# Fitting a nanobody to a Helicobacter Spx/MgsR protein

Let's begin with the surface the binder covers: a stretch of helices and loops where aromatic and aliphatic side chains lie among lysines and other polar groups. It belongs to our target, an Spx/MgsR family RNA polymerase-binding regulatory protein from Helicobacter.

Here is the target sequence: MIKIYGIKNCNSMKKAFVFLDNLGIKYEFVDFKKCVISKEFVEKIINLRSIESVVNTKGTTFRKLKDFGLFGDLSGVNAEIIASNPALIKRPLIVKFSKDCNLDSIESVFIGLNEMEKLKA

And here is the starting nanobody: QVQLVESGGGLVQAGGSLRLSCAVSGRTFNIIRMGWFRQAPGKEREFVATILRRSDTALYADSVKGRFTISRDTAKNMVFLQMNSLKIEDTALYYCAVDGYDLDDDSSESSPIVYWGQGTQVTVSS

Predicted starting complex, target first:
């Protein structure tokens, strides 16, 4: 089971959907603006990858929240902040589950368009 | 429609306390932050405090740290500001604010929409 997370109709997500469709990969889209993601989910993703891999430090959301004073730099960003502000997550976020879509069944995590080639393997 | 209604303002002597409340009505699918801002006569609106809707993570302006406490009741969609050790310079119109996403927003816009209350007056006398 593959879930792809992001913001509906952004350019990177449109490209990601085309890529998955061309490979015949079945997936479920999860819209950050309409769904709640848990702190525990974010912690698991960070543990499997890294905070640097997950957080988009070049986006407007990161800058706005930094300017607001929610954190000073990336070292002040934690899973709680990310789960409450999922636009901080690089898009697309692609999670492969082995069985059910629970945290213990996460097999692999792909972040950004540049990692989607790995799905061909 | 999202509406914010503040209450709890009034006249209080310096050193006193007030508790502000804000009720959020209508529907916002994913509220991210709830908070308080204030505007003193002749000054720009300034940040006071915010809290994340889904955690106890809170942020305060330096001028209120240690004196003000923000809290929330997620089940009732309410946010509160406990103001202790009030000073004359705390006199202002206090605004409740939230940001979030509408349920029907299918756009590519990643920035949440900010909603504001009409404000409640706090006046601190000597």
């Amino acid at each position: 089971m593959i879930k792809i997370y992001g913001i509906k109709n952004c350019n990177s997500m449109k490209k990601a959907f085309v890529f998955l469709d061309n490979l015949g990969i079945k997936y479920e889209f999860v819209d950050f603006k309409k769904c709640v993601i848990s702190k525990e989910f974010v912690e698991k993703i960070i543990n499997l990858r890294s905070i640097e891999s997950v957080v988009n430090t070049k986006g407007t959301t990161f800058r706005k929240l930094k300017d607001f004073g929610l954190f000073g730099d990336l070292s002040g960003v934690n899973a709680e902040i990310i789960a409450s502000n999922p636009a901080l997550i690089k898009r697309p976020l692609i999670v492969k589950f082995s069985k059910d879509c629970n945290l213990d069944s996460i097999e692999s995590v792909f972040i950004g368009l540049n990692e989607m080639e790995k799905l061909k393997a | 429609q999202v509406q914010l209604v503040e209450s709890g303002g009034g006249l209080v002597q310096a050193g006193g306390s007030l508790r502000l409340s804000c009720a959020v009505s209508g529907r916002t699918f994913n509220i991210i932050r709830m908070g308080w801002f204030r505007q003193a006569p002749g000054k720009e609106r300034e940040f006071v405090a915010t809290i994340l809707r889904r955690s106890d993570t809170a942020l305060y302006a330096d001028s209120v740290k240690g004196r003000f406490t923000i809290s929330r009741d997620t089940a009732k969609n309410m946010v509160f500001l406990q103001m202790n050790s009030l000073k004359i310079e705390d006199t202002a119109l206090y605004y409740c604010a939230v940001d979030g996403y509408d349920l029907d927003d299918d756009s590519s816009e990643s920035s949440p929409i900010v909603y504001w209350g009409q404000g409640t007056q706090v006046t601190v006398s000597s």

Every structure and every effect on binding here comes from computation, not experiment. Numbering runs sequentially along each chain, with no antibody scheme. Each round makes one or more swaps in the template, the best design so far, and is judged against it. Swaps always refer to the binder.

## 1. L52D

We start in CDR2 with L52D, and get a predicted loss. Aspartate puts a charge where a hydrophobic side chain was, which could be costly if buried. But neither the starting design nor the variant can be placed reliably on the target, so that remains a guess.

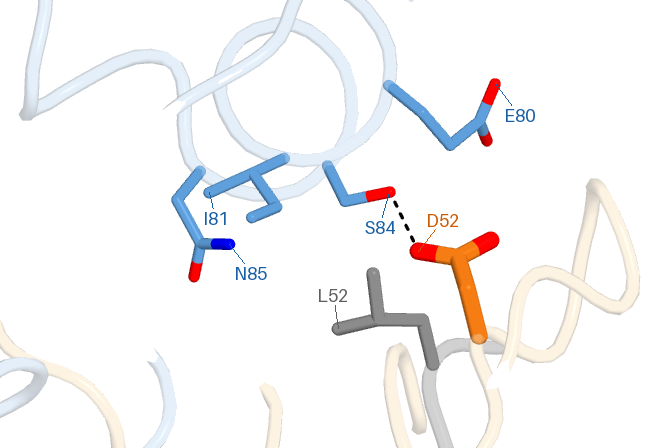
L52D, with the old side chain in gray, the new one in orange, and target Glu80, Ile81, Ser84 and Asn85 in blue. Throughout, dashed lines are the polar contacts of just the one model drawn; the text follows the consensus of the predictions, so the two can differ.

## 2. E109I

In CDR3, E109I also brings a predicted loss. An acid becomes a branched hydrocarbon, but the binding mode stays uncertain, leaving no contacts to interpret.

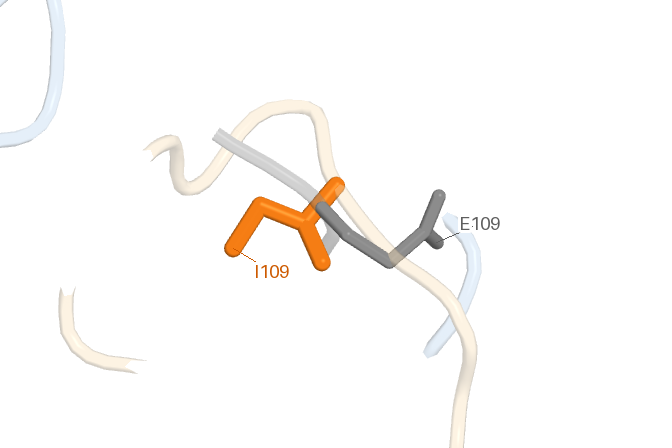
E109I, with the old binder laid onto the new pose and no target residue near enough to draw.

## 3. S107N

Nearby in the same loop, S107N comes out as a predicted loss. Asparagine offers a larger polar group than serine, though we can't identify a partner for either.

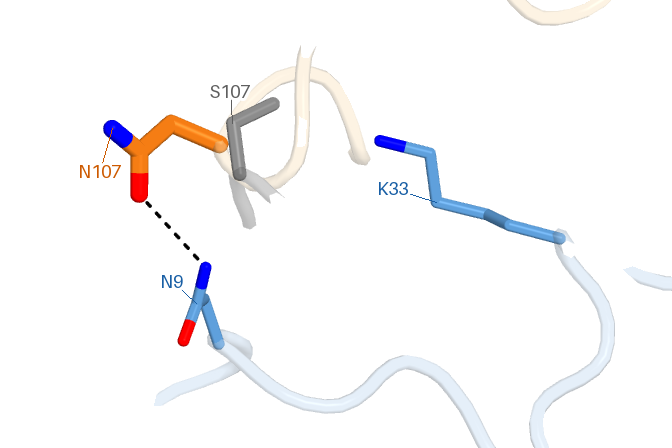
S107N, shown with target Asn9 and Lys33.

## 4. R54N/S107D/E109Q

Now take R54N/S107D/E109Q, spanning CDR2 and CDR3: the result is a predicted loss. These swaps rearrange the charges of both loops without settling the pose, and we can't divide the blame among them.

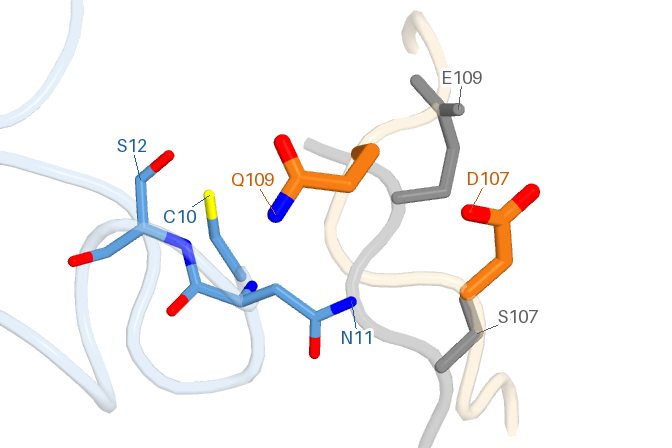
S107D/E109Q with target Cys10, Asn11 and Ser12, the old binder laid onto the new pose.

## 5. S107E

Back in CDR3, S107E yields a predicted loss. Every replacement tried here is larger than serine, so perhaps the loop prefers a small residue, but we have no dependable contacts to check that against.

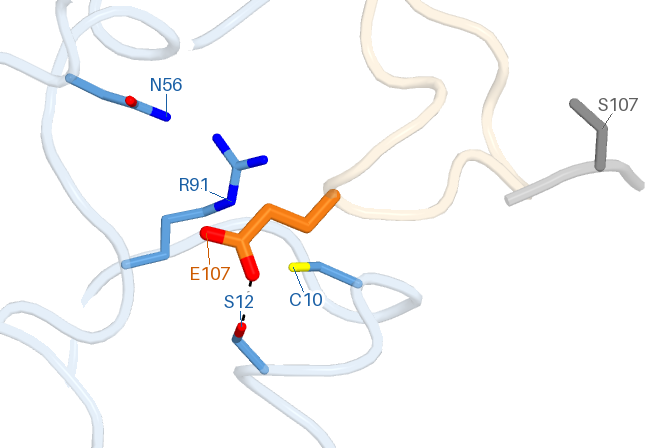
S107E with target Cys10, Ser12, Asn56 and Arg91, the old binder overlaid on the new pose.

## 6. N30Y

Moving to CDR1, N30Y produces a predicted loss. Tyrosine often serves antibodies well, offering both a ring and a hydroxyl, yet here the nanobody's placement remains unresolved.

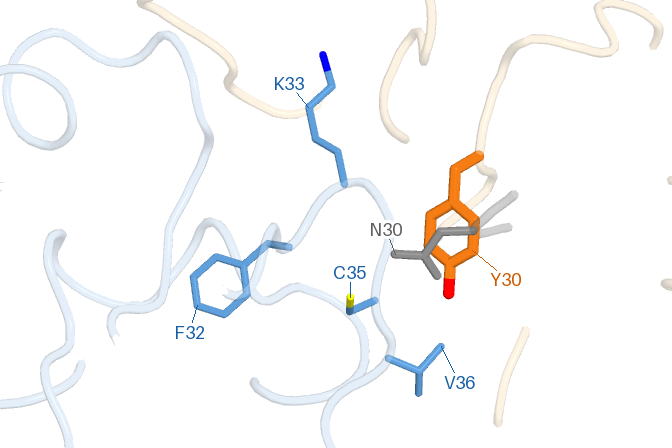
N30Y, shown with target Phe32, Lys33, Cys35 and Val36.

## 7. T50W/L52Y/S108Y

T50W/L52Y/S108Y puts aromatic rings into CDR2 and CDR3, for a predicted loss. The added bulk brings no trustworthy pose, and no single swap can be held responsible.

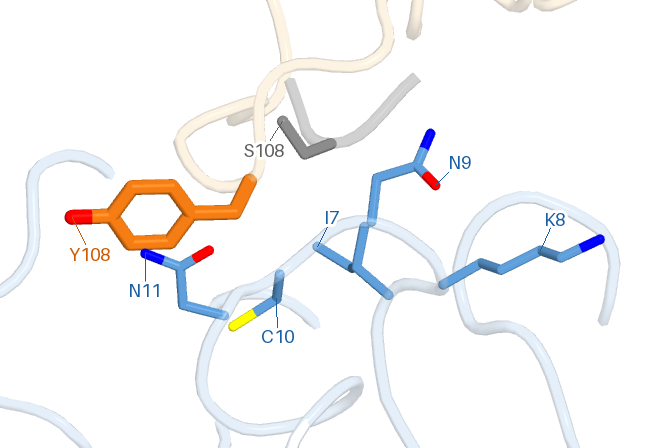
S108Y, shown with target Ile7, Lys8, Asn9, Cys10 and Asn11.

## 8. S110L

With S110L in CDR3, we see a predicted loss. Leucine adds hydrophobic surface, but we can't tell what it meets.

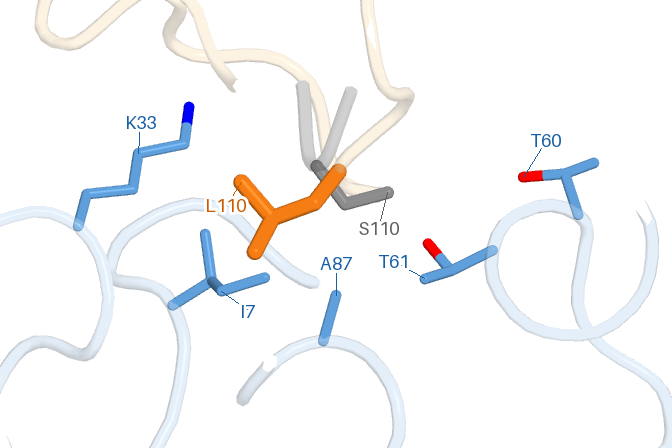
S110L, shown with target Ile7, Lys33, Thr60, Thr61 and Ala87.

## 9. R33W

The CDR1 swap R33W registers a predicted loss. A long, charged side chain gives way to a broad aromatic one, and neither supports a well-defined complex. Our template is still the starting design.

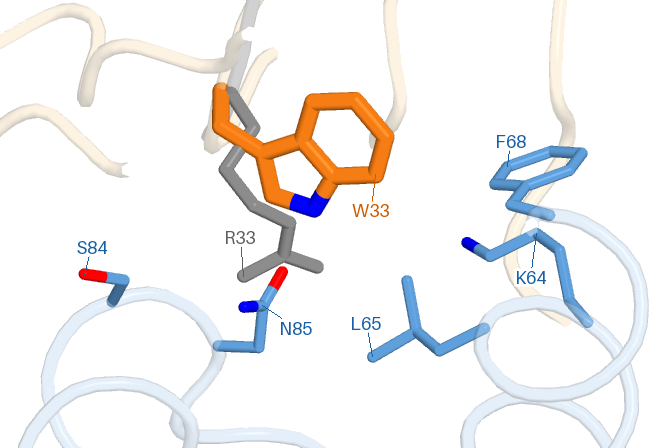
R33W with target Lys64, Leu65, Phe68, Ser84 and Asn85, the old binder laid onto the new pose.

## 10. R33N

At the same CDR1 position, R33N delivers a predicted gain and becomes the template. Where arginine left the pose uncertain, we can now read contacts: binder Asn33 rests against target Phe68 and Leu70 and hydrogen-bonds to target Asn85.

Compare the side chains tried here. Arginine and tryptophan are both large, while asparagine is compact. A reasonable inference is that this spot has limited room, and that a short, neutral amide can lie beside the hydrophobic residues while reaching a polar partner.

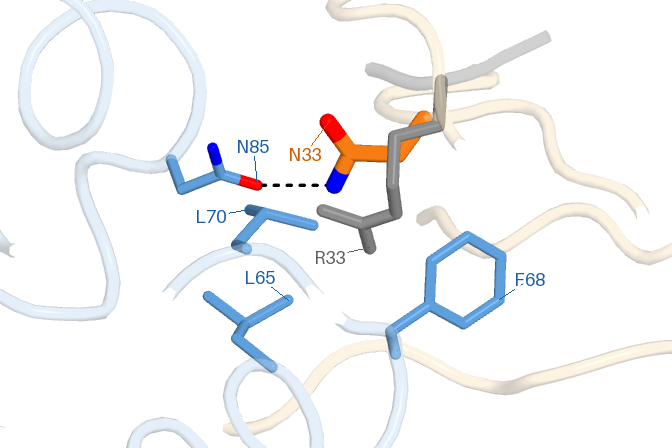
R33N, shown with target Leu65, Phe68, Leu70 and Asn85.

## 11. D99V

D99V, in CDR3, leaves predicted binding about level, so the template keeps its aspartate. That residue only grazes target Leu65 and Phe68, whereas valine sits against Phe68.

Elsewhere, though, binder Phe47 loses its packing with that ring, and binder Thr50 and Arg54 lose their hydrogen bonds to the target backbone at Phe68 and Ala83, respectively. The better local fit seems to be offset by these losses.

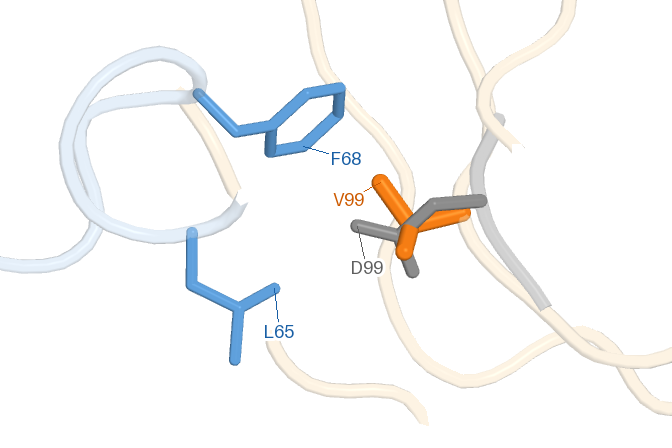
D99V, shown with target Leu65 and Phe68.

## 12. A97D

At the base of CDR3, A97D causes a large predicted loss. The template's alanine lies against target Phe68; with aspartate, the nanobody no longer has a reliable placement. The likely trouble is pressing a larger, charged group against a nonpolar ring, where it would shed water with nothing to compensate.

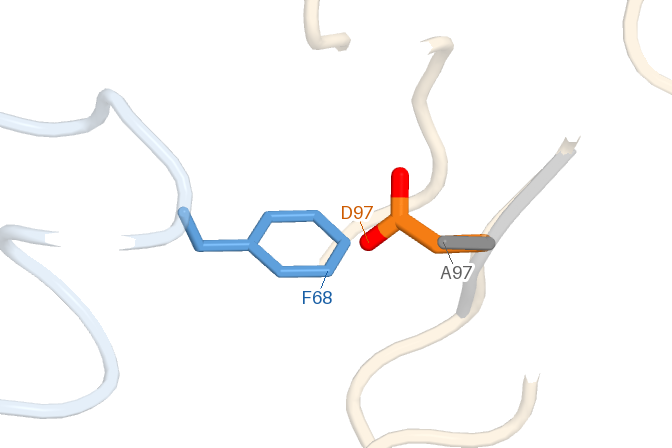
A97D with target Phe68, the variant laid onto the earlier design's pose.

## 13. T50F

For T50F in CDR2, the outcome is a large predicted loss. Binder Thr50 touches target Phe68 and Leu70 and hydrogen-bonds to the Phe68 backbone, while the variant's pose is uncertain. Phenylalanine might seem a natural match for such neighbours, but it lacks the hydroxyl and probably needs more space than there is. Threonine stays.

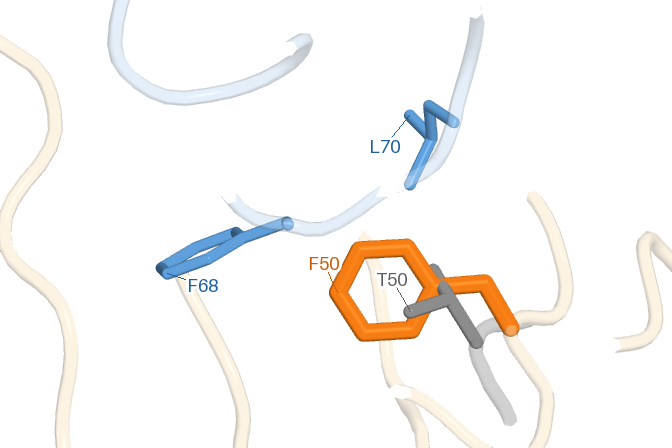
T50F, shown with target Phe68 and Leu70.

## 14. I32L

I32L, in CDR1, gives a large predicted gain and joins R33N in the template. Isoleucine and leucine both just brush target Ser84 and Asn85, so the direct contacts don't explain it.

The changes appear elsewhere. Binder Thr50 now meets target Gly69, binder Leu52 meets target Ser84, and binder Asp99 closes onto target Phe68. Meanwhile, Thr50 gives up its hydrogen bond to the target backbone, Leu52 leaves target Leu70, and binder Arg54 leaves target Val36. Moving the side chain's branch point may reshape CDR1 and let the neighbouring loops seat differently.

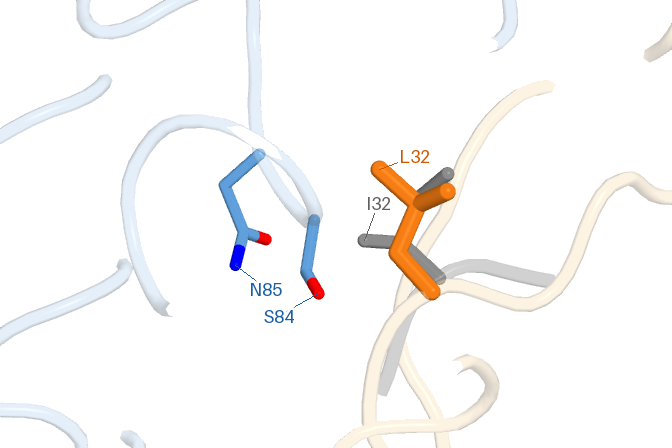
I32L, shown with target Ser84 and Asn85.

## 15. N30R/R53W/Y101W

N30R/R53W/Y101W makes a swap in each CDR and earns a predicted gain, so all three enter the template. Binder Asn30 hydrogen-bonds to the backbone of target Lys33; the longer arginine keeps that link and also reaches the backbone of target Phe32. Binder Tyr101 lies against target Lys33, and tryptophan's broader ring extends the contact to target Ile7 and Ala87. At binder position 53, neither side chain engages the target consistently.

Around them, binder Thr50 regains its bond to the target Phe68 backbone, binder Leu52 returns to target Leu70, and binder Arg54 bonds to the backbone of target Ile37. In exchange, binder Asn33 parts from target Leu70, Thr50 parts from target Gly69, and binder Asp105 loses a salt bridge with target Lys33. The extra reach at positions 30 and 101 is a plausible explanation, but no swap is tested alone.

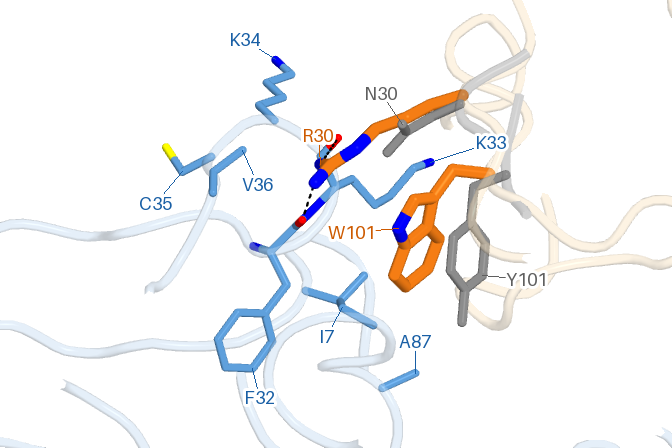
N30R/Y101W, shown with target Ile7, Phe32, Lys33, Lys34, Cys35, Val36 and Ala87.

## 16. S110L

We return to S110L in CDR3, now on the updated template, and predicted binding is essentially unchanged. Serine already touches target Ile7; leucine adds target Asn9 and Cys10 with no evident benefit, so serine stays. Recall that this swap gives a predicted loss in round 8: its effect depends on the design around it.

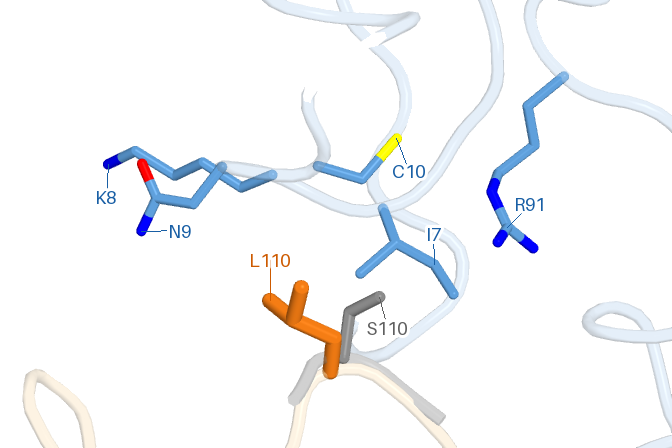
S110L, shown with target Ile7, Lys8, Asn9, Cys10 and Arg91.

## What this target wants

The best design carries N30R/I32L/R33N/R53W/Y101W, with a confidently modelled interface and a large predicted gain over the start.

Its sequence is: QVQLVESGGGLVQAGGSLRLSCAVSGRTFRILNMGWFRQAPGKEREFVATILWRSDTALYADSVKGRFTISRDTAKNMVFLQMNSLKIEDTALYYCAVDGWDLDDDSSESSPIVYWGQGTQVTVSS

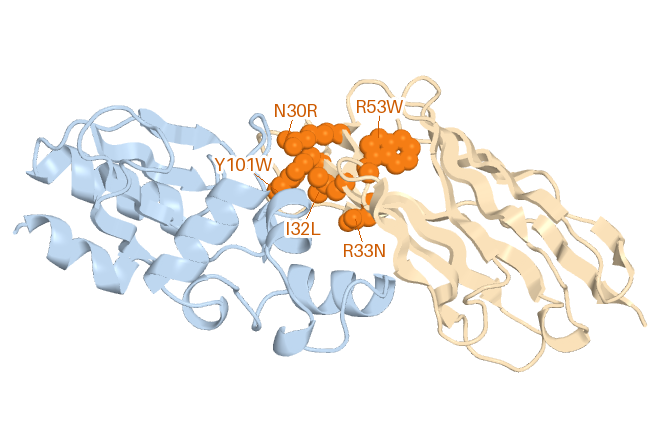
The whole final complex, with the target in pale blue, the binder in pale orange, and side chains that differ from the start as orange spheres.

Above all, the predictions favor a close fit around target Phe68. The binder surrounds it with framework Phe37 and Phe47, together with Asn33, Thr50, Ala97, Asp99 and Val114. Compact side chains suit the tested spots at 33, 50 and 97: an amide, a hydroxyl and a methyl group, respectively. Position 99 tolerates valine when tried, though its aspartate ends up in a salt bridge with target Lys64.

Beside that core, binder Leu52 supplies hydrophobic contact with target Leu70 and Ile81, while binder Ser55 and Thr57, never varied, hydrogen-bond to target Glu80. The predictions favor leucine at binder position 32, apparently for an indirect reason. They also favor, as a package with Trp53, a long hydrogen-bond donor at 30 and a broad aromatic at 101, both engaging the loop around target Lys33.

What they discourage is bulk at binder positions 33 and 50, an acid at 97 and, less certainly, an acid at 52 or a larger residue at 107. Added hydrophobic contact, as at 99 and 110, is not enough by itself for a predicted gain.